Side-chain swaps in a nanobody against GrlR

The target was GrlR, a negative regulator of type III secretion, from Nitrobacteraceae.

Target sequence: MLQNGLYSIAFNAGLGGSGGAGVVVLCDGVLLGGDSSLLYKGAYSQRDGKFEATVRTSRHANEIPSLFGLDEATLSFAGTIIRGDARGFGASPQVPDIRLEVHLKFRAPI

Starting nanobody, numbered sequentially along the chain: DVQLVESGGGLVQPGGSLRLSCAASESTISDYMMAWYRQGPGEQRELVAVIMIQDNTYYADSVKGRFTISRDNAKNMVYLLMSNLRPEDTAVYYCNRAFDGPWGQGTQVTVSS

Modelled complex:
Amino acid sequence: MLQNGLYSIAFNAGLGGSGGAGVVVLCDGVLLGGDSSLLYKGAYSQRDGKFEATVRTSRHANEIPSLFGLDEATLSFAGTIIRGDARGFGASPQVPDIRLEVHLKFRAPI
Amino acid sequence: DVQLVESGGGLVQPGGSLRLSCAASESTISDYMMAWYRQGPGEQRELVAVIMIQDNTYYADSVKGRFTISRDNAKNMVYLLMSNLRPEDTAVYYCNRAFDGPWGQGTQVTVSS
């Protein structure tokens, strides 16, 4: 089960694509976070060892290239919960050629 | 293995309301997040609203406060109630169970004076 708290995330564009890292706070179905170029704002839910999320990304740093080449994108994620951590995949119709692999690791409670 | 059929679109005046329906053929929709997307002329398909497995929702900023997603698990139906429609809401609307699953034909919404 995903506790309310701070998570680190690692993501990879799959198939030998670019990777990255960021942080998110999960709290009662609300997801907020970011990385060096993007803010994350969204929602998540979980049941029976699975999680889902919808995340809007927006650029906060103009000098740093984004993974998608877009100022804004909305992605959907689904995956499995493993002992308070999670792993899954995300995609967006705005970037149909990209499939993100994502790993969340619990770091601290709220 | 799930077929999704959108309906309820039409021509409506600005400020009007419309309810879209999405019928699922053979799945329990409560086990997955369900979403509405739209694609306007010459535009990319964009996410509009999501209802997740715990019934929490997410809305694109452009529709927040005007659109409401809901579902009826007993009927395997997902709905999008659209209020205070604007010309920029004109698009083909699609529902989908997951990421980039197979897309149906969609239902056209046209908002015109």

All structures and outcomes here were computed, and none was confirmed by experiment.

The first mutant was Asn56→Gln + Asp100→Trp. In the nanobody's CDR2, Asn56 had hydrogen-bonded to the backbone of target Tyr44, while Asp100 in CDR3 had no stable partner. Predicted affinity was far lower, and no reliable binding arrangement emerged. Either the longer amide or the bulky indole may have fitted poorly.

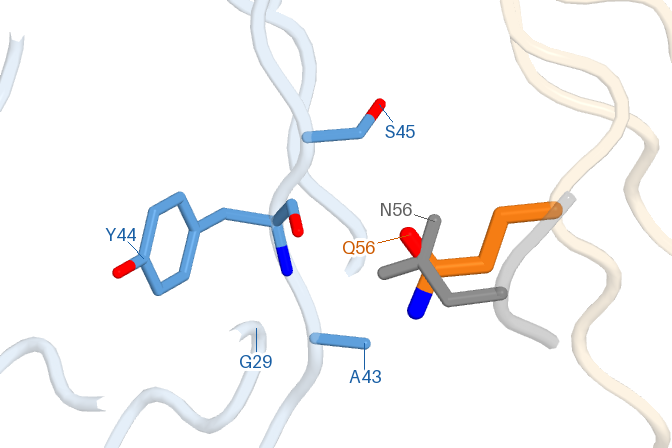
Asn56→Gln near target Gly29, Ala43, Tyr44 and Ser45, with the old side chain gray, the new one orange and target residues blue. In every panel, a dashed line is a polar contact in that particular model; the text goes by what most predictions agree on, which may be fewer bonds.

Ile53→Phe + Tyr58→Phe changed CDR2, where Ile53 had lain along target Ser45, Gln46 and Arg47, and Tyr58 against Gly42 and Thr54. The pair was predicted to stabilize the complex and became the baseline. Phe53 also reached target Lys50 and Glu52, and Phe58 added Thr74. Broader nonpolar contact or shedding a hydroxyl could have helped.

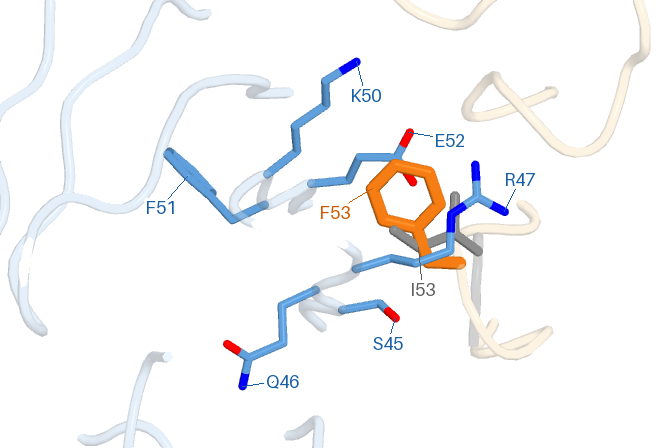
Ile53→Phe beside target Ser45 to Arg47 and Lys50 to Glu52.

Met52→His + Phe53→Glu replaced neighbors that had covered target Ala43 to Arg47, Lys50, Glu52 and Ala53. This mutant was far inferior by the score and could not be placed with confidence. Polar groups were probably costly to bury here, particularly a carboxylate near target Glu52.

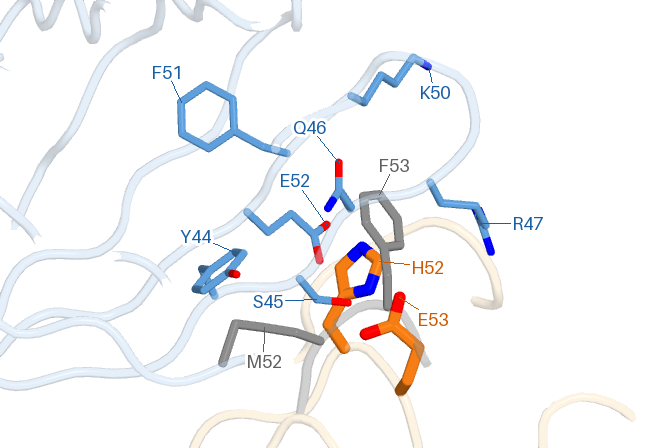
Met52→His + Phe53→Glu, overlaid on the baseline pose, near target Tyr44 to Arg47 and Lys50 to Glu52.

In Asn56→Glu + Phe58→Asp, the old asparagine had bonded to the backbone of target Gly29 and Tyr44, and the ring had rested on Gly42, Thr54 and Thr74. Predicted affinity fell steeply. The nanobody shifted, with Glu56 grazing target Thr54 and Asp58 meeting Pro93 and Gln94. Two acids apparently could not stand in for a hydrogen-bond donor and a nonpolar ring.

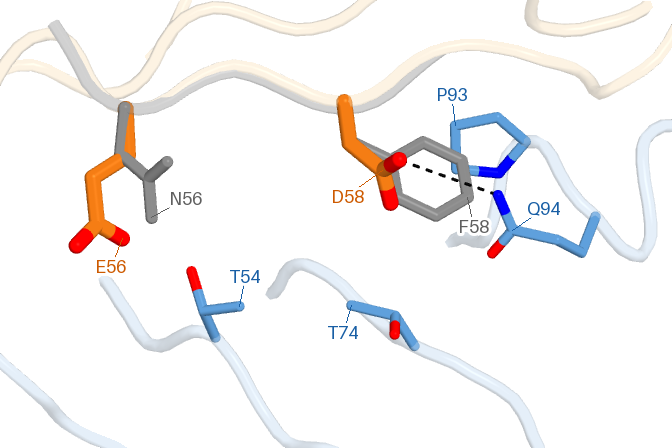
Asn56→Glu + Phe58→Asp, with the old binder laid onto the new pose, near target Thr54, Thr74, Pro93 and Gln94.

Ser30→Gly removed a CDR1 side chain from a residue whose backbone had bonded to target Arg47. Predicted affinity was essentially unchanged, and the baseline stayed. Glycine kept the bond, suggesting that the serine hydroxyl mattered little.

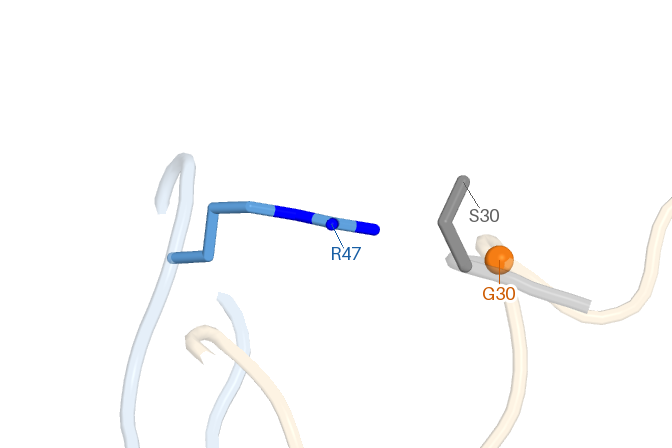
Ser30→Gly beside target Arg47.

Ser30→Asp + Tyr32→Ala altered the same serine and a CDR1 tyrosine that had only brushed target Glu52. The swaps were predicted to destabilize the complex. Asp30 lost the backbone bond and formed no salt bridge with target Arg47, while Ala32 remained marginal. Either swap may have disturbed the loop's shape.

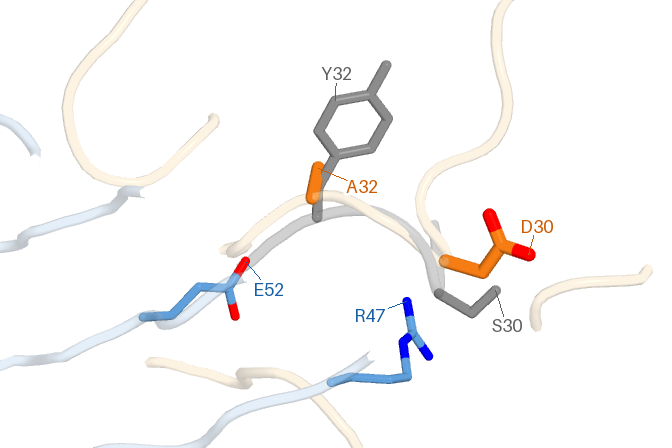
Ser30→Asp + Tyr32→Ala near target Arg47 and Glu52.

Phe53→Asp + Gln54→Phe exchanged the ring spanning target Ser45 to Arg47, Lys50 and Glu52, along with a glutamine at the fringe of Gln46 and Arg47. By the score, the result was far inferior. The nanobody docked differently, leaving Asp53 faintly touching target Arg56 and Phe54 without a steady partner. An acid at 53 again looked unsuitable, though neither acid was tested alone.

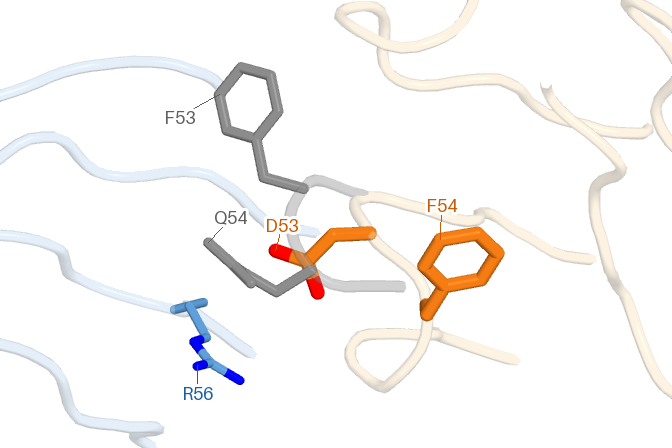
Phe53→Asp + Gln54→Phe, with the old binder laid onto the new pose, near target Arg56.

Phe53→Ile restored the original residue in place of that same ring. Predicted affinity held roughly level, so Phe53 was retained. Isoleucine touched only target Gln46, Arg47 and Glu52, but the nanobody's Gln54 regained its hold on Ser45 and Gln46. The earlier gain therefore probably owed more to Tyr58→Phe.

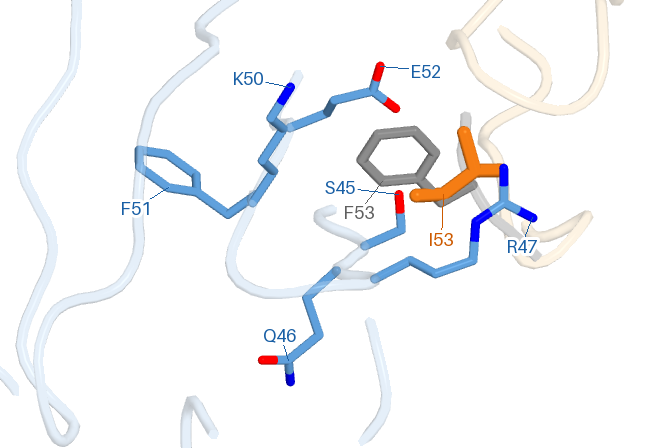
Phe53→Ile beside target Ser45 to Arg47 and Lys50 to Glu52.

Ser30→Gln + Phe58→Trp involved the backbone partner of target Arg47 and the ring over Gly42, Thr54 and Thr74. Together they were predicted to destabilize the complex severely. Gln30 preserved its bond, whereas Trp58 kept both threonines but lost Gly42. The indole may have been too large, although so small a contact change hardly explained the drop.

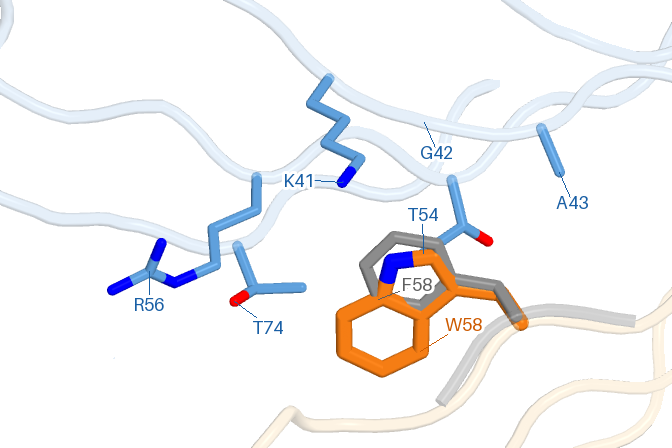
Phe58→Trp among target Lys41 to Ala43, Thr54, Arg56 and Thr74.

Phe53→Ile + Phe99→Leu repeated the reversion and changed a CDR3 ring that had covered target Ser76 to Ala78 and Phe89 to Ala91. The mutant was about equal by the score and was not kept. Ile53 again covered less surface, and Leu99 retained every partner except Phe89. Neither site seemed to require an aromatic ring.

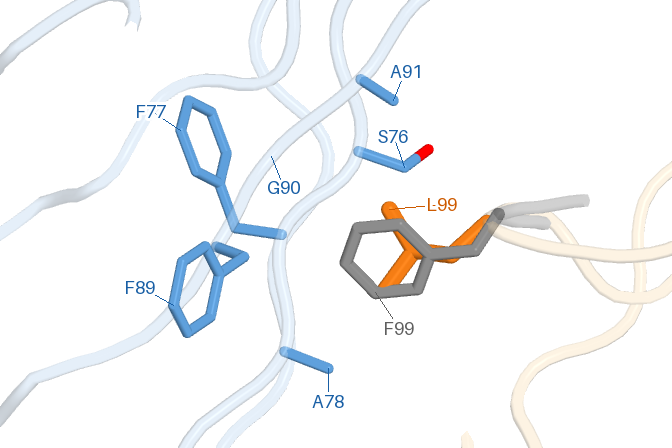
Phe99→Leu beside target Ser76 to Ala78 and Phe89 to Ala91.

Met52→Leu changed a side chain resting on target Ala43, Tyr44, Glu52 and Ala53. Predicted affinity was lower. Leucine kept those partners and added Ser45, but the nanobody's Asn56 lost target Gly29 and its Phe58 lost Thr74. The branched shape may have seated CDR2 less well.

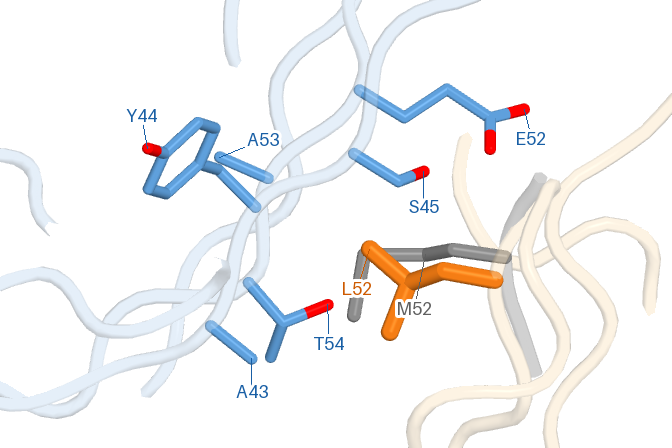
Met52→Leu among target Ala43 to Ser45 and Glu52 to Thr54.

Met52→Phe + Gln54→Asp replaced that methionine and the glutamine skimming target Gln46 and Arg47. Predicted affinity was higher, making this the new baseline. Phe52 gave up target Tyr44 but gained Ser45 and Thr54, and Asp54 settled against Ser45. A flat ring plausibly suited these small strand residues, but the two swaps' contributions were not separated.

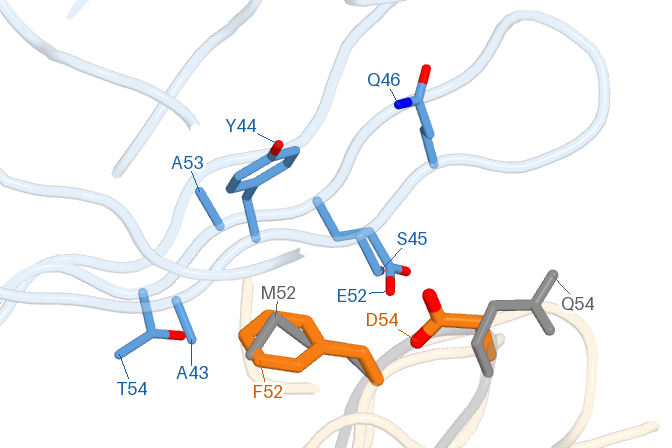
Met52→Phe + Gln54→Asp among target Ala43 to Gln46 and Glu52 to Thr54.

With Asp54→Leu + Phe58→Trp, the old residues had contacted target Ser45 and, for the ring, Gly42, Ala43 and Thr54. The mutant proved far inferior by the score, with no dependable pose. Tryptophan at 58 had now featured in two large losses, which suggested crowding, though Leu54 may also have contributed.

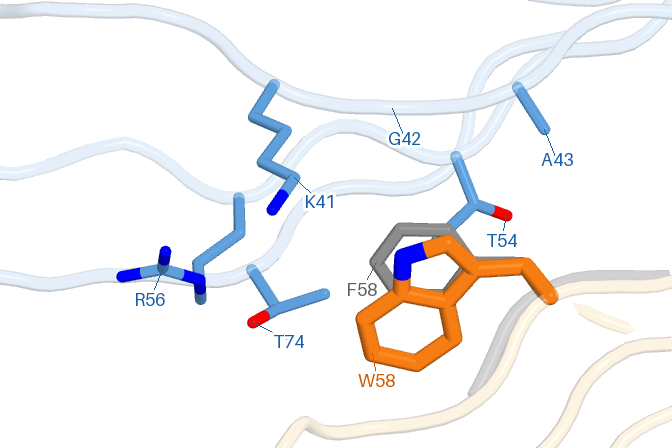
Phe58→Trp, overlaid on the baseline pose, near target Lys41 to Ala43, Thr54, Arg56 and Thr74.

Phe99→Pro replaced a ring that by then touched target Ser76, Phe77 and Ala78. The swap was predicted to stabilize the complex and was carried forward. Proline met target Ser76, Ala78 and Phe89, and the nanobody's Asp100 also reached Phe89, although its Asp61 lost a salt bridge to Arg56. Proline probably stiffened CDR3 while still supplying nonpolar contact.

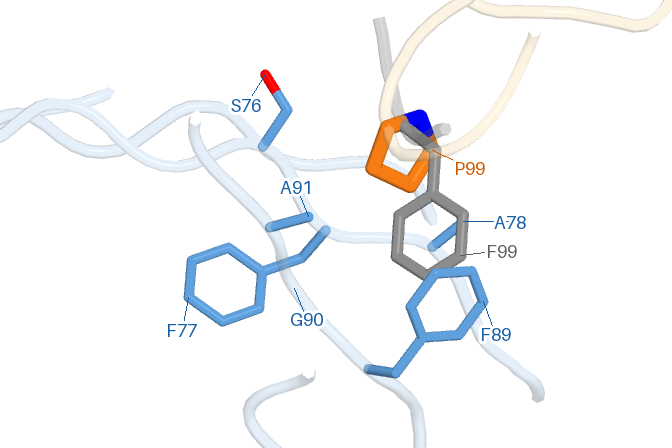
Phe99→Pro beside target Ser76 to Ala78 and Phe89 to Ala91.

Val50→Tyr + Ala98→His enlarged a CDR2 residue set against target Thr54 and a CDR3 residue just within reach of Ser76. Predicted affinity was much lower, and the placement became uncertain. There was probably too little room for one or both rings.

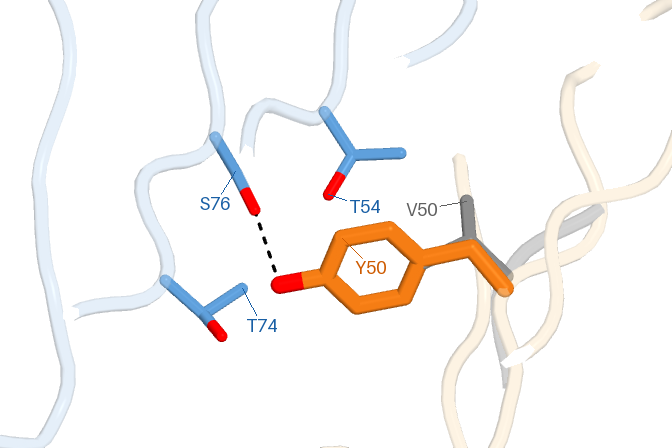
Val50→Tyr near target Thr54, Thr74 and Ser76.

Pro99→Gly removed the ring touching target Ser76, Ala78 and Phe89. This mutant was inferior by the score. Glycine made no lasting contact, and the nanobody's Asp100 and Trp103 lost target Phe89 and Pro93, respectively. Lost nonpolar surface and a looser loop could both have been responsible.

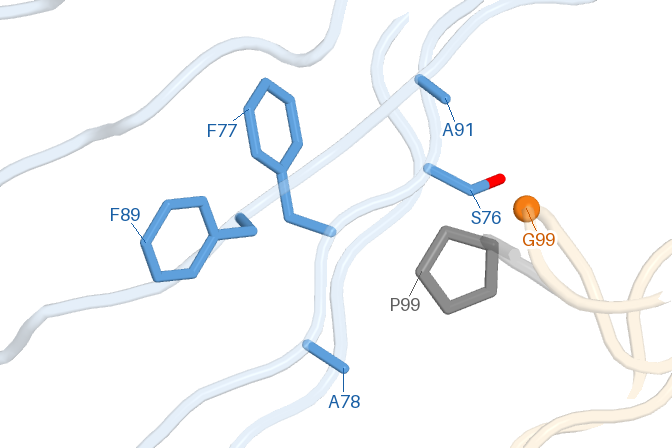
Pro99→Gly near target Ser76 to Ala78, Phe89 and Ala91.

Ser30→Arg + Phe53→Met changed the serine bonded to target Arg47 and the ring spanning Ser45 to Arg47 and Lys50 to Glu52. No clear change in affinity was predicted, and the baseline stood. Both positions kept their backbone bonds, and methionine lost only Ser45, suggesting that a flexible hydrophobic chain could serve at 53.

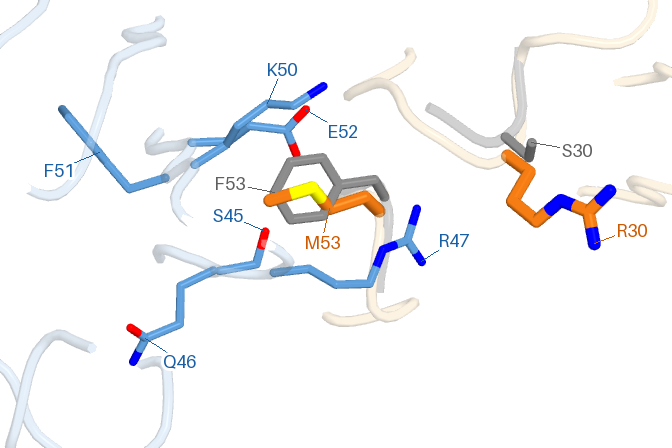
Ser30→Arg + Phe53→Met beside target Ser45 to Arg47 and Lys50 to Glu52.

Phe52→Leu + Pro99→Leu replaced one ring on target Ala43, Ser45 and Glu52 to Thr54, and another on Ser76, Ala78 and Phe89. The pair was predicted to destabilize the complex. Leu52 gained target Tyr44 but lost Ala53 and Thr54. Leu99 touched more residues than proline had, yet the nanobody's Asp100 lost target Phe89. Shape and rigidity may have mattered more than breadth of contact.

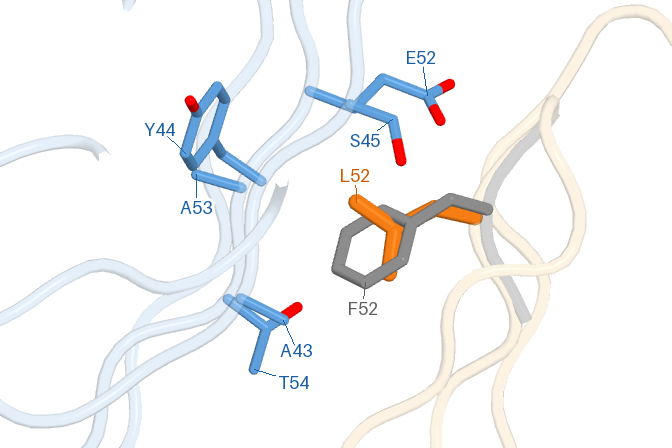
Phe52→Leu among target Ala43 to Ser45 and Glu52 to Thr54.

The best design carried Met52→Phe + Ile53→Phe + Gln54→Asp + Tyr58→Phe + Phe99→Pro. Its modelled interface was confident, and its predicted affinity was far higher than the starting nanobody's.

Final sequence: DVQLVESGGGLVQPGGSLRLSCAASESTISDYMMAWYRQGPGEQRELVAVIFFDDNTFYADSVKGRFTISRDNAKNMVYLLMSNLRPEDTAVYYCNRAPDGPWGQGTQVTVSS

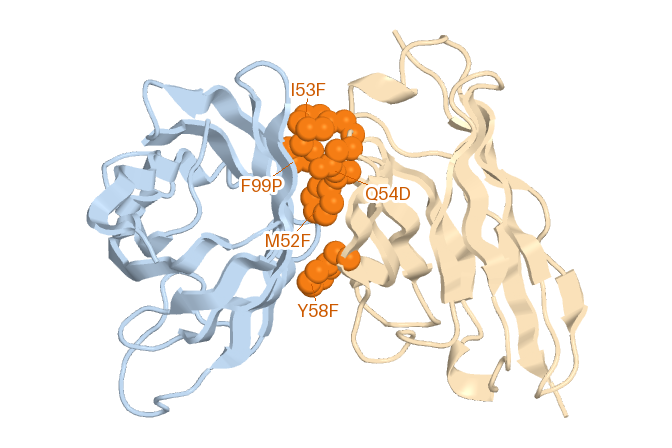
The final complex, with the target pale blue, the binder pale orange and the changed side chains as orange spheres.

The predictions favored a largely nonpolar CDR2 lying across GrlR's strands. That meant phenylalanine at nanobody position 52 over target Ala43, Ala53 and Thr54, phenylalanine, isoleucine or methionine at 53 beside Arg47 and Glu52, and phenylalanine at 58 over Gly42 and Thr54. In CDR3, proline at 99 did best against target Ser76, Ala78 and Phe89. Polar contacts completed the interface: the nanobody's Asp54 bonded to target Ser45, Asn56 to the target backbone, Asp31 to Arg47 and Asp100 to Arg99. Position 30 worked through its backbone and tolerated glycine or arginine.

The predictions disfavored leucine at 52 and glycine at 99. Acids at 53 or 58, tryptophan at 58, replacements for Asn56 and rings at 50 or 98 also looked best avoided, though each was tested only alongside another swap.